# Antibody replacements against a Fusobacterium Hpt domain-containing protein

The target is an Hpt domain-containing protein from Fusobacterium.

Target sequence: MELKDLKNVIDIDIDGSLARFGNMESFYIKFLKKFIDDKSFINLKEALENNNIDKIGEEAHTLKGVAGNLGLNKVYQYSVELMRLAKENNLAEIKEIVEKLEEEIEKVISALKNL

Starting antibody Fv, with VH and VL each numbered sequentially: VH: QVQLVQSGAEVKKPGSSVKVSCKASGGSINNFFISWVRQAPGQGLEWMGWIFALWSITNYAQKFQGRVIITADESSNTAYMELNSLKSEDTAVYYCAKQELPVPGEDGGTLMGPLDIWGQGTMVTVSS VL: DIVLTQTPLSLPVSLGDQASISCRSSQSLVDSNGNNLLHWYLQKPGQSPKLLIYKASNRYSGVPDRFSGSGSGTDFTLKISRVEAEDLGVYFCSQNLQGFRITFGAGTKLELK

A model of the two together, with the target as the first chain:
Amino acid sequence: MELKDLKNVIDIDIDGSLARFGNMESFYIKFLKKFIDDKSFINLKEALENNNIDKIGEEAHTLKGVAGNLGLNKVYQYSVELMRLAKENNLAEIKEIVEKLEEEIEKVISALKNL
Amino acid sequence: QVQLVQSGAEVKKPGSSVKVSCKASGGSINNFFISWVRQAPGQGLEWMGWIFALWSITNYAQKFQGRVIITADESSNTAYMELNSLKSEDTAVYYCAKQELPVPGEDGGTLMGPLDIWGQGTMVTVSS
Amino acid sequence: DIVLTQTPLSLPVSLGDQASISCRSSQSLVDSNGNNLLHWYLQKPGQSPKLLIYKASNRYSGVPDRFSGSGSGTDFTLKISRVEAEDLGVYFCSQNLQGFRITFGAGTKLELK
């Protein structure tokens, strides 16, 4: 699978992200592939299991920054929502969004493994 | 505000190694890049490499490739620079400095910002 | 590597003088979005370097407006409209062109006559 084919399987802003990476495709791909090993979501799920809302907010903030720079639009949007819900102390809606985020992250990781 | 505090001065013999630490506070080292820059006495600044701690991605200056190892420890919020096979010309002050991961759309289209926050520096003296 | 050449290497001044420091790059520092990835740092005696100007012309937070940066492509200038005692030290230009290795100019020492 080539870089351009990713937008057929996931919501990704390739052109905007390439511009951030100086149009250096190999460098962008290197960073994209590192997302496969990203621990922010794993840490976020652990924080949810422990009802640690402050930690959920912190991990969502990390994930937002990473997803935004990589152009992973749905991961970015869910991360923004989790930060808002953490400020509101809304654990029930946090659980709902984490389920959606998990589904999207699994989809992104699967696509990146074929890159 | 992020602050970077480095380990204390070291005196080393030629052929040995040094490992300098750079502890961040006021923010997670996973949110920015850490560069290492050195300055020999009376000389200019020389970039050695950087790390993006979250994923352990490194980039080294060609001069130091094979001699420098930059690492990070998330649990202690600390970056490290190890320089091997020390020579007298490695006598310098070693700085860590951070670079922002830019917010898309506000800070232009660059992956890394400038070196905006610097540690206090660590003097490493290499002498017999 | 991109070579940055600073001139002059030493700049004697009197307080209140205007000062001008040049940085010339061996290749264009313009990225694909039109940003000039050239930055200026001041190192006061006994201190770490501090960011003054980023992307050629933007003052970093807390930097007085007597500092200004200009230029594009390969030729860049830092100006101080009225030198104060706290401005003395060594000025470095630096580049961080995306995905490229960081390099510094040799420095310009701003010192009293």
């Amino acid at each position: 699978m080539e870089l351009k084919d990713l937008k057929n399987v996931i919501d990704i802003d390739i052109d905007g992200s390439l511009a951030r990476f100086g149009n250096m495709e190999s460098f962008y791909i290197k960073f994209l592939k590192k997302f496969i090993d990203d621990k922010s979501f794993i840490n976020l799920k652990e924080a949810l299991e422990n009802n640690n809302i402050d930690k959920i907010g912190e991990e969502a903030h990390t994930l937002k920054g990473v997803a935004g720079n990589l152009g992973l639009n749905k991961v970015y949007q869910y991360s923004v929502e989790l930060m808002r819900l953490a400020k509101e102390n809304n654990l029930a809606e946090i659980k709902e969004i984490v389920e959606k985020l998990e589904e999207e992250i699994e989809k992104v990781i699967s696509a990146l493994k074929n890159l | 505000q992020v602050q970077l505090v480095q380990s204390g001065a070291e005196v080393k013999k030629p052929g040995s190694s040094v490992k300098v630490s750079c502890k961040a506070s006021g923010g997670s080292i996973n949110n920015f890049f850490i560069s290492w820059v050195r300055q020999a006495p009376g000389q200019g600044l020389e970039w050695m490499g950087w790390i993006f701690a979250l994923w352990s991605i490194t980039n080294y200056a060609q001069k130091f490739q094979g001699r420098v190892i930059i690492t990070a420890d998330e649990s202690s919020n600390t970056a490290y620079m190890e320089l091997n096979s020390l020579k007298s010309e490695d006598t310098a002050v070693y700085y860590c400095a951070k670079q922002e991961l830019p917010v898309p759309g506000e800070d232009g289209g660059t992956l890394m910002g400038p070196l905006d926050i610097w540690g206090q520096g660590t003097m490493v003296t290499v002498s017999s | 590597d991109i070579v940055l050449t600073q001139t002059p290497l030493s700049l004697p001044v009197s307080l209140g003088d205007q000062a001008s420091i040049s940085c010339r790059s061996s290749q264009s520092l313009v990225d694909s979005n039109g940003n000039n990835l050239l930055h200026w740092y001041l190192q006061k005696p006994g201190q770490s370097p501090k960011l003054l100007i980023y992307k050629a012309s933007n003052r970093y937070s807390g930097v007085p407006d007597r500092f200004s940066g200009s230029g594009s492509g390969t030729d860049f200038t830092l100006k101080i409209s009225r030198v104060e005692a706290e401005d003395l030290g060594v000025y470095f230009c630096s580049q961080n062109l995306q995905g490229f290795r960081i390099t510094f100019g040799a420095g310009t020492k701003l010192e009293l006559k």

All structures and binding effects described here come from computation, and none from experiment.

## The heavy-chain loops

Problem: What does VH W55F/L101P do to the starting design?

Solution: The modelled interaction gets weaker. VH W55, in CDR-H2, lies against target F31, K34, F35, V66 and L70 and hydrogen-bonds to target D38, while VH L101, in CDR-H3, grazes target G65 and N69. Phenylalanine cannot donate that bond, and proline restricts the backbone. Either could matter, but the variant's placement is uncertain. The start remains the working design.

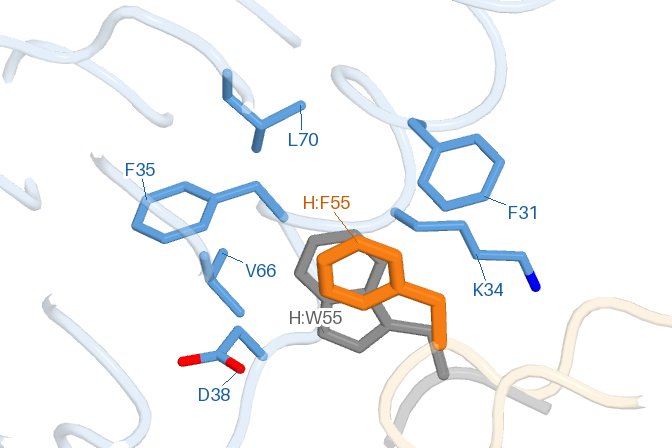
VH W55F laid onto the earlier pose near target F31, K34 and D38, with the old side chain gray, the new one orange and target residues blue. Each close-up shows one of several predicted models, with close polar atoms joined by dashes; a bond that most other predictions lack is treated as absent in the text.

Problem: How does VH L111I, in CDR-H3, fare?

Solution: It is predicted to be neutral. Isoleucine retains leucine's contact with target F21, reaches target F31 and forms a backbone hydrogen bond with target R20. These additions bring no clear gain, and leucine stays.

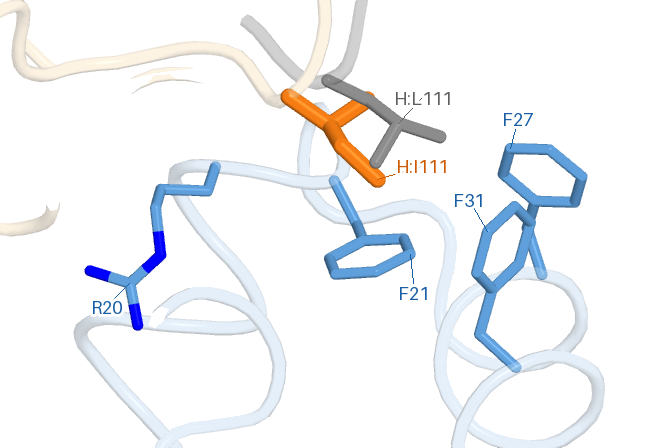
VH L111I beside target R20, F21, F27 and F31.

Problem: What follows from VH I34T/G109S?

Solution: Predicted affinity is higher, and this becomes the working design. VH 34, in CDR-H1, has no consistent target contact as either residue. In CDR-H3, VH G109 skims target R20, and serine also brushes target A19. Such faint contacts do not explain the gain, and neither replacement can be credited alone.

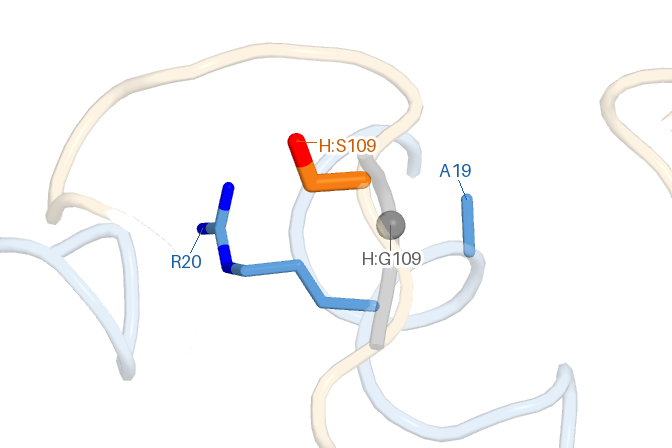
VH G109S near target A19 and R20.

Problem: What happens with VH W55F/L111E?

Solution: The pair is predicted to impair binding severely and is dropped. In the working design, VH W55 meets target F31, K34, V66 and L70, while VH L111 rests against target F21 and F31 and shares a backbone hydrogen bond with target R20. The variant cannot be placed reliably. Burying glutamate among aromatic rings is plausibly costly, though the smaller ring at VH 55 may contribute.

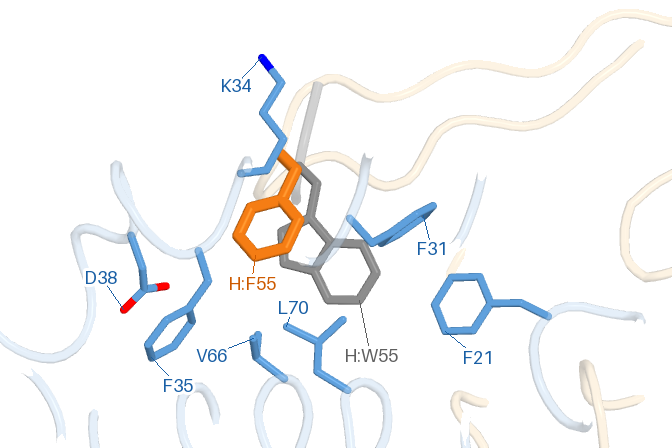
VH W55F with target F31, K34, V66 and L70.

## The light chain's edge of the interface

Problem: Does VH S109I with VL F100L change anything?

Solution: Predicted affinity is about the same, so neither is kept. Isoleucine at VH 109 only skims target R20. In CDR-L3, leucine preserves the contacts of VL F100 with target M24 and F27 but loses target F21, while VH P102 gains contact with target N69. The ring appears dispensable, at least in this pairing.

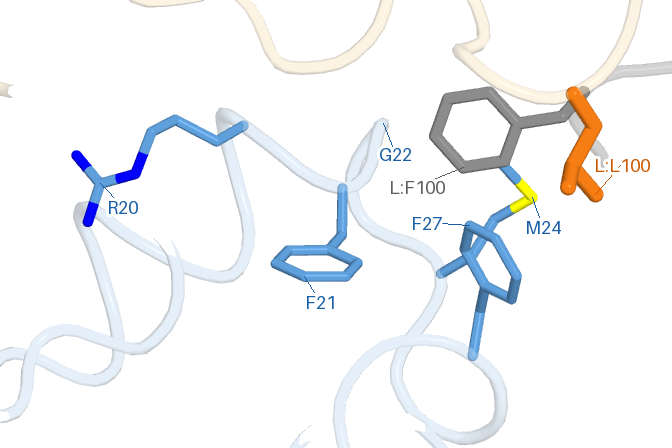
VL F100L near target F21, M24 and F27.

Problem: And VL N33Y, in CDR-L1?

Solution: The modelled interaction is essentially unchanged. Asparagine hardly reaches target A19, whereas tyrosine settles against it. Covering an alanine's small side chain probably offers little, and the working design stands.

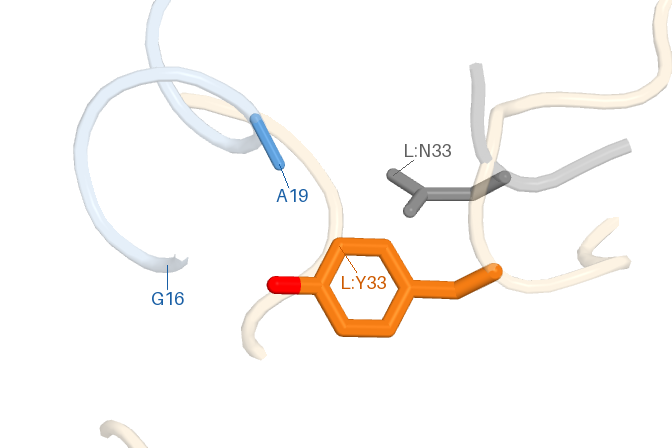
VL N33Y beside target G16 and A19.

## CDR-H2, CDR-H3 and the target's aromatic patch

Problem: What is the effect of VH I57E/L111D?

Solution: It is predicted to be strongly deleterious and is discarded. VH I57, in CDR-H2, lies along target K30, F31 and K34, and VH L111 also touches target F31. Nearby lysines and an arginine might seem to invite acids, but no dependable binding geometry emerges. Both positions cover aromatic surface, where a carboxylate would lose water with little compensation, although their separate effects are unknown.

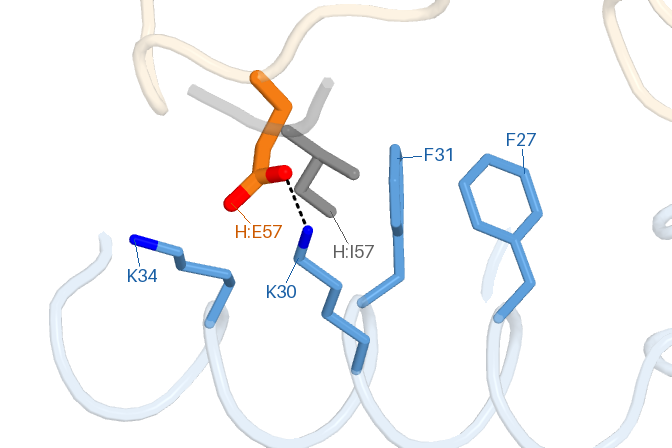
VH I57E with target F27, K30, F31 and K34.

Problem: How about VH G105K/L111H, both in CDR-H3?

Solution: Predicted affinity is lower, and the pair is set aside. VH 105 trades a faint contact with target R20 for another with target Y76. Histidine at VH 111 merely brushes target A19 and R20, giving up leucine's backbone hydrogen bond and its contacts with target F21 and F31. That loss is the likelier cause, though it is not isolated.

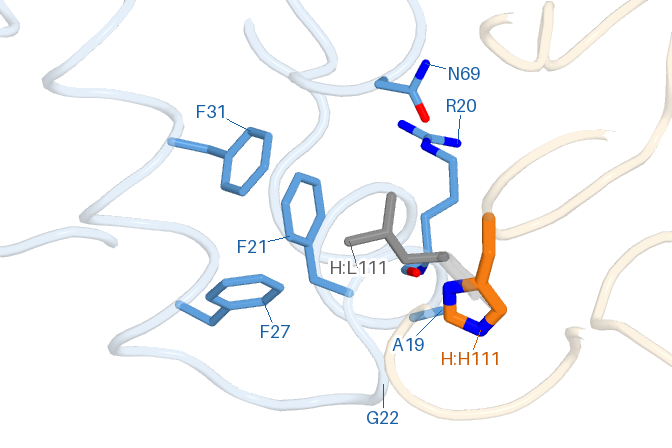
VH L111H near target A19, R20, F21 and F31.

Problem: What comes of VH W55M/T110W?

Solution: The modelled interaction gets much weaker, so the working design is unchanged. Methionine replaces the flat ring against target F31 and V66 with a flexible chain. Tryptophan adds bulk in CDR-H3, where VH T110 only grazes target R20. With the resulting structure in doubt, either replacement could be responsible.

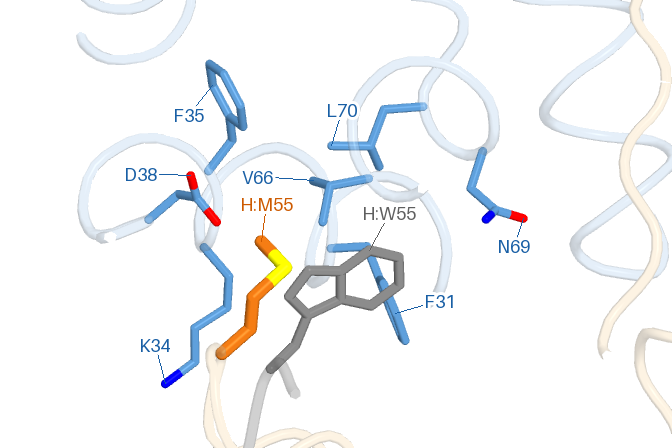
VH W55M among target F31, K34, V66 and L70.

Problem: What does VH W55I/L101I do?

Solution: Predicted affinity falls sharply, and neither is retained. VH L101 touches target N69 in the working design, and isoleucine moves its branch next to the backbone. At VH 55, isoleucine is hydrophobic but has neither a ring nor a side-chain hydrogen-bond donor. The variant has no trustworthy placement, so hydrophobicity alone may be insufficient there.

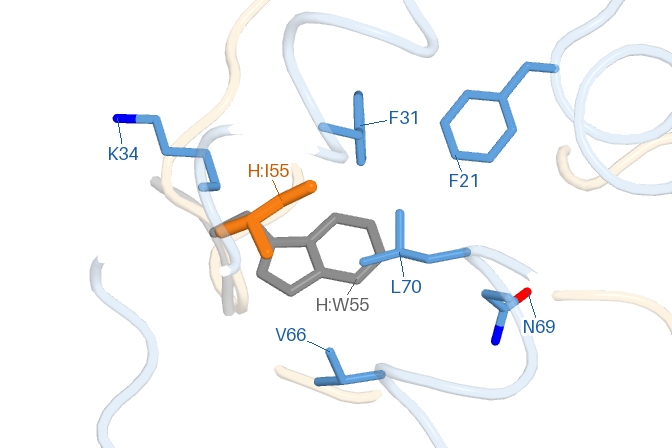
VH W55I laid onto the earlier pose near target F31, K34, V66 and L70.

Problem: Where does VH W55Y/D107W lead?

Solution: It is predicted to improve binding greatly and becomes the working design. Tyrosine keeps contact with target F31, K34 and V66 and gives up target L70. It also hydrogen-bonds to target D38, as tryptophan does at the start but not in the preceding working design. VH F52 gains contact with target V66. VH 107, in CDR-H3, makes no lasting target contact before or after, which points toward the tyrosine.

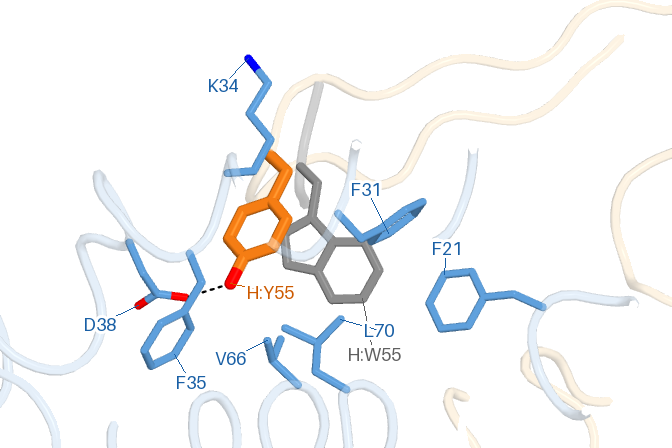
VH W55Y with target F31, K34, D38 and V66.

Problem: What if VH W107D restores the aspartate?

Solution: The reversal is predicted to be beneficial and is carried forward. Neither residue engages the target steadily, so contacts offer no explanation. This step does isolate VH W55Y as the source of the preceding gain, probably because tyrosine combines an aromatic face with a hydroxyl able to reach target D38.

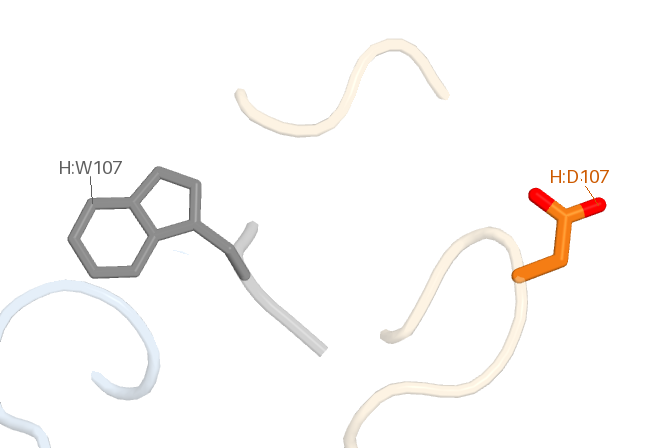
VH W107D, with the old binder laid onto the new pose and no target residue close enough to draw.

Problem: How does VH F52L/Y55R, within CDR-H2, turn out?

Solution: Predicted affinity is far lower, and the pair is rejected. VH F52 and Y55 both lean on target F31 and V66, and this step removes both rings. Arginine could in principle pair with target D38, but the model finds no convincing arrangement.

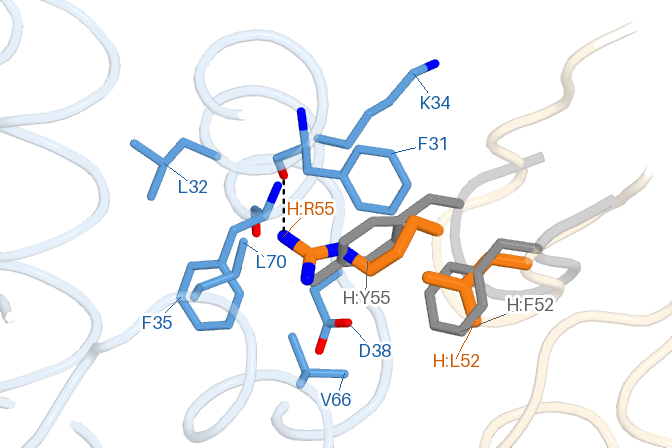
VH F52L/Y55R near target F31, K34, D38 and V66.

Problem: What results from VH Y55H/T110N?

Solution: The pair is predicted to impair binding heavily and is not adopted. Histidine still touches target K34 and hydrogen-bonds to target D38, but loses target F31 and V66. VH 110 loses a faint contact with target N69, and VH L111 separates from target F27. The hydrogen bond seems insufficient without the nonpolar contacts, although VH T110N may share the blame.

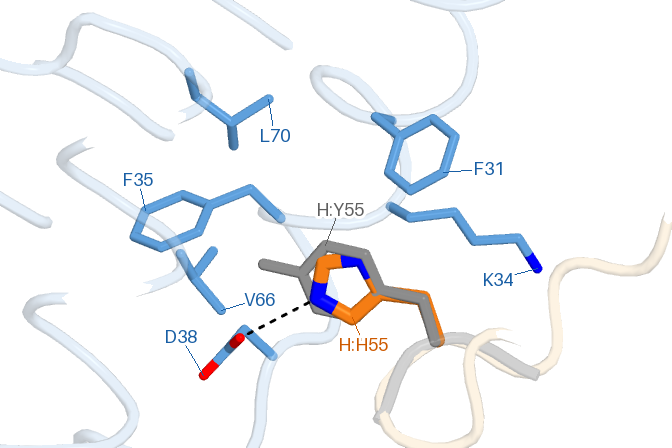
VH Y55H beside target F31, K34, D38 and V66.

Problem: What does VH L111I do in the present working design?

Solution: This time the modelled interaction gets weaker, so leucine stays. Isoleucine keeps target F21 and N69, exchanges target F27 for F31 and loses the backbone hydrogen bond with target R20. VH V103 gains contact with target K64, while VH L54 leaves target T62. Since isoleucine makes that backbone bond in the earlier, neutral step, its effect appears to depend on the surrounding residues.

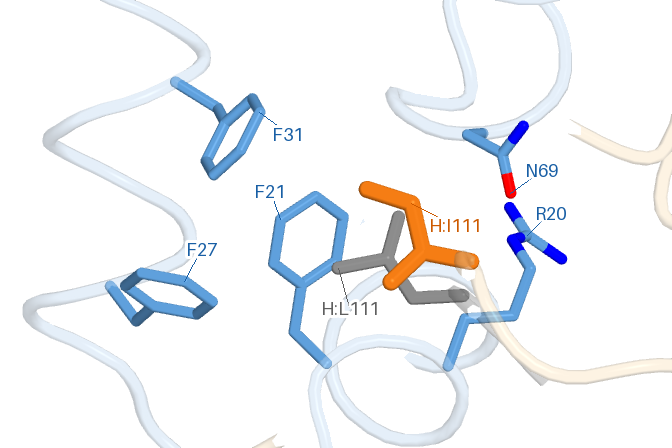
VH L111I with target R20, F21, F27, F31 and N69.

Problem: What does VH Y55R do alone?

Solution: It is predicted to be highly deleterious, even with VH F52 intact, and tyrosine stays. No reliable structure emerges to show arginine taking over tyrosine's contacts. A flexible, charged side chain probably suits target F31 and V66 poorly, and target K34 may repel it.

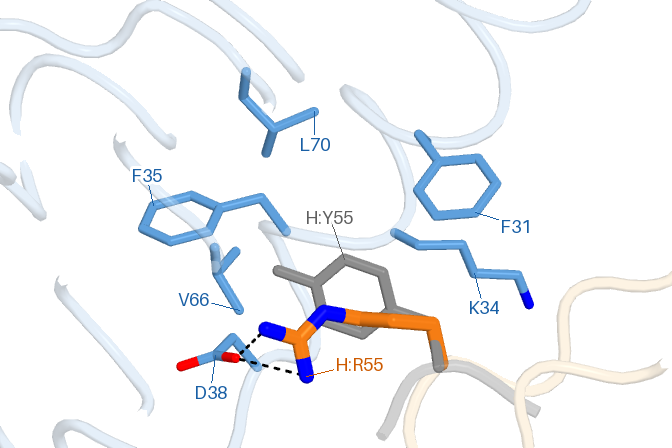
VH Y55R among target F31, K34, D38 and V66.

## The whole interface

The best design overall carries VH I34T/W55Y/G109S. Its predicted affinity is far higher than the start's, and its interface is modelled with confidence.

Final sequence: VH: QVQLVQSGAEVKKPGSSVKVSCKASGGSINNFFTSWVRQAPGQGLEWMGWIFALYSITNYAQKFQGRVIITADESSNTAYMELNSLKSEDTAVYYCAKQELPVPGEDGSTLMGPLDIWGQGTMVTVSS VL: DIVLTQTPLSLPVSLGDQASISCRSSQSLVDSNGNNLLHWYLQKPGQSPKLLIYKASNRYSGVPDRFSGSGSGTDFTLKISRVEAEDLGVYFCSQNLQGFRITFGAGTKLELK

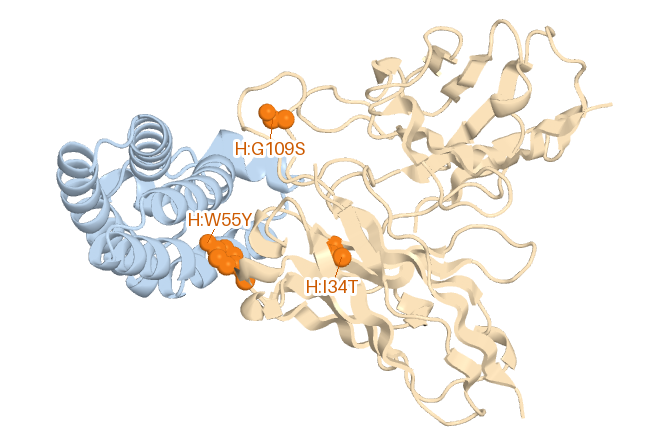
The final complex, with the target pale blue, the binder pale orange and side chains that differ from the start as orange spheres.

The predictions favor nonpolar coverage of the target's helical face, bordered by hydrogen bonds. At VH 55 they prefer tyrosine, which covers target F31 and V66 while bonding to target D38. Around it, VH F33, F52 and I57 supply hydrophobic contact with target F31, and VH W50 meets target F27. At VH 111 they favor leucine, against target F21 and F27 with a backbone bond to target R20. Further hydrogen bonds join VH N31 to target T62 and the VH P102 backbone to target N69.

The predictions disfavor arginine at VH 55 and tryptophan at VH 107. On evidence from paired replacements only, they also disfavor smaller side chains at VH 55, acids at VH 57 or 111, and histidine at VH 111. The light-chain replacements tried offer no predicted gain.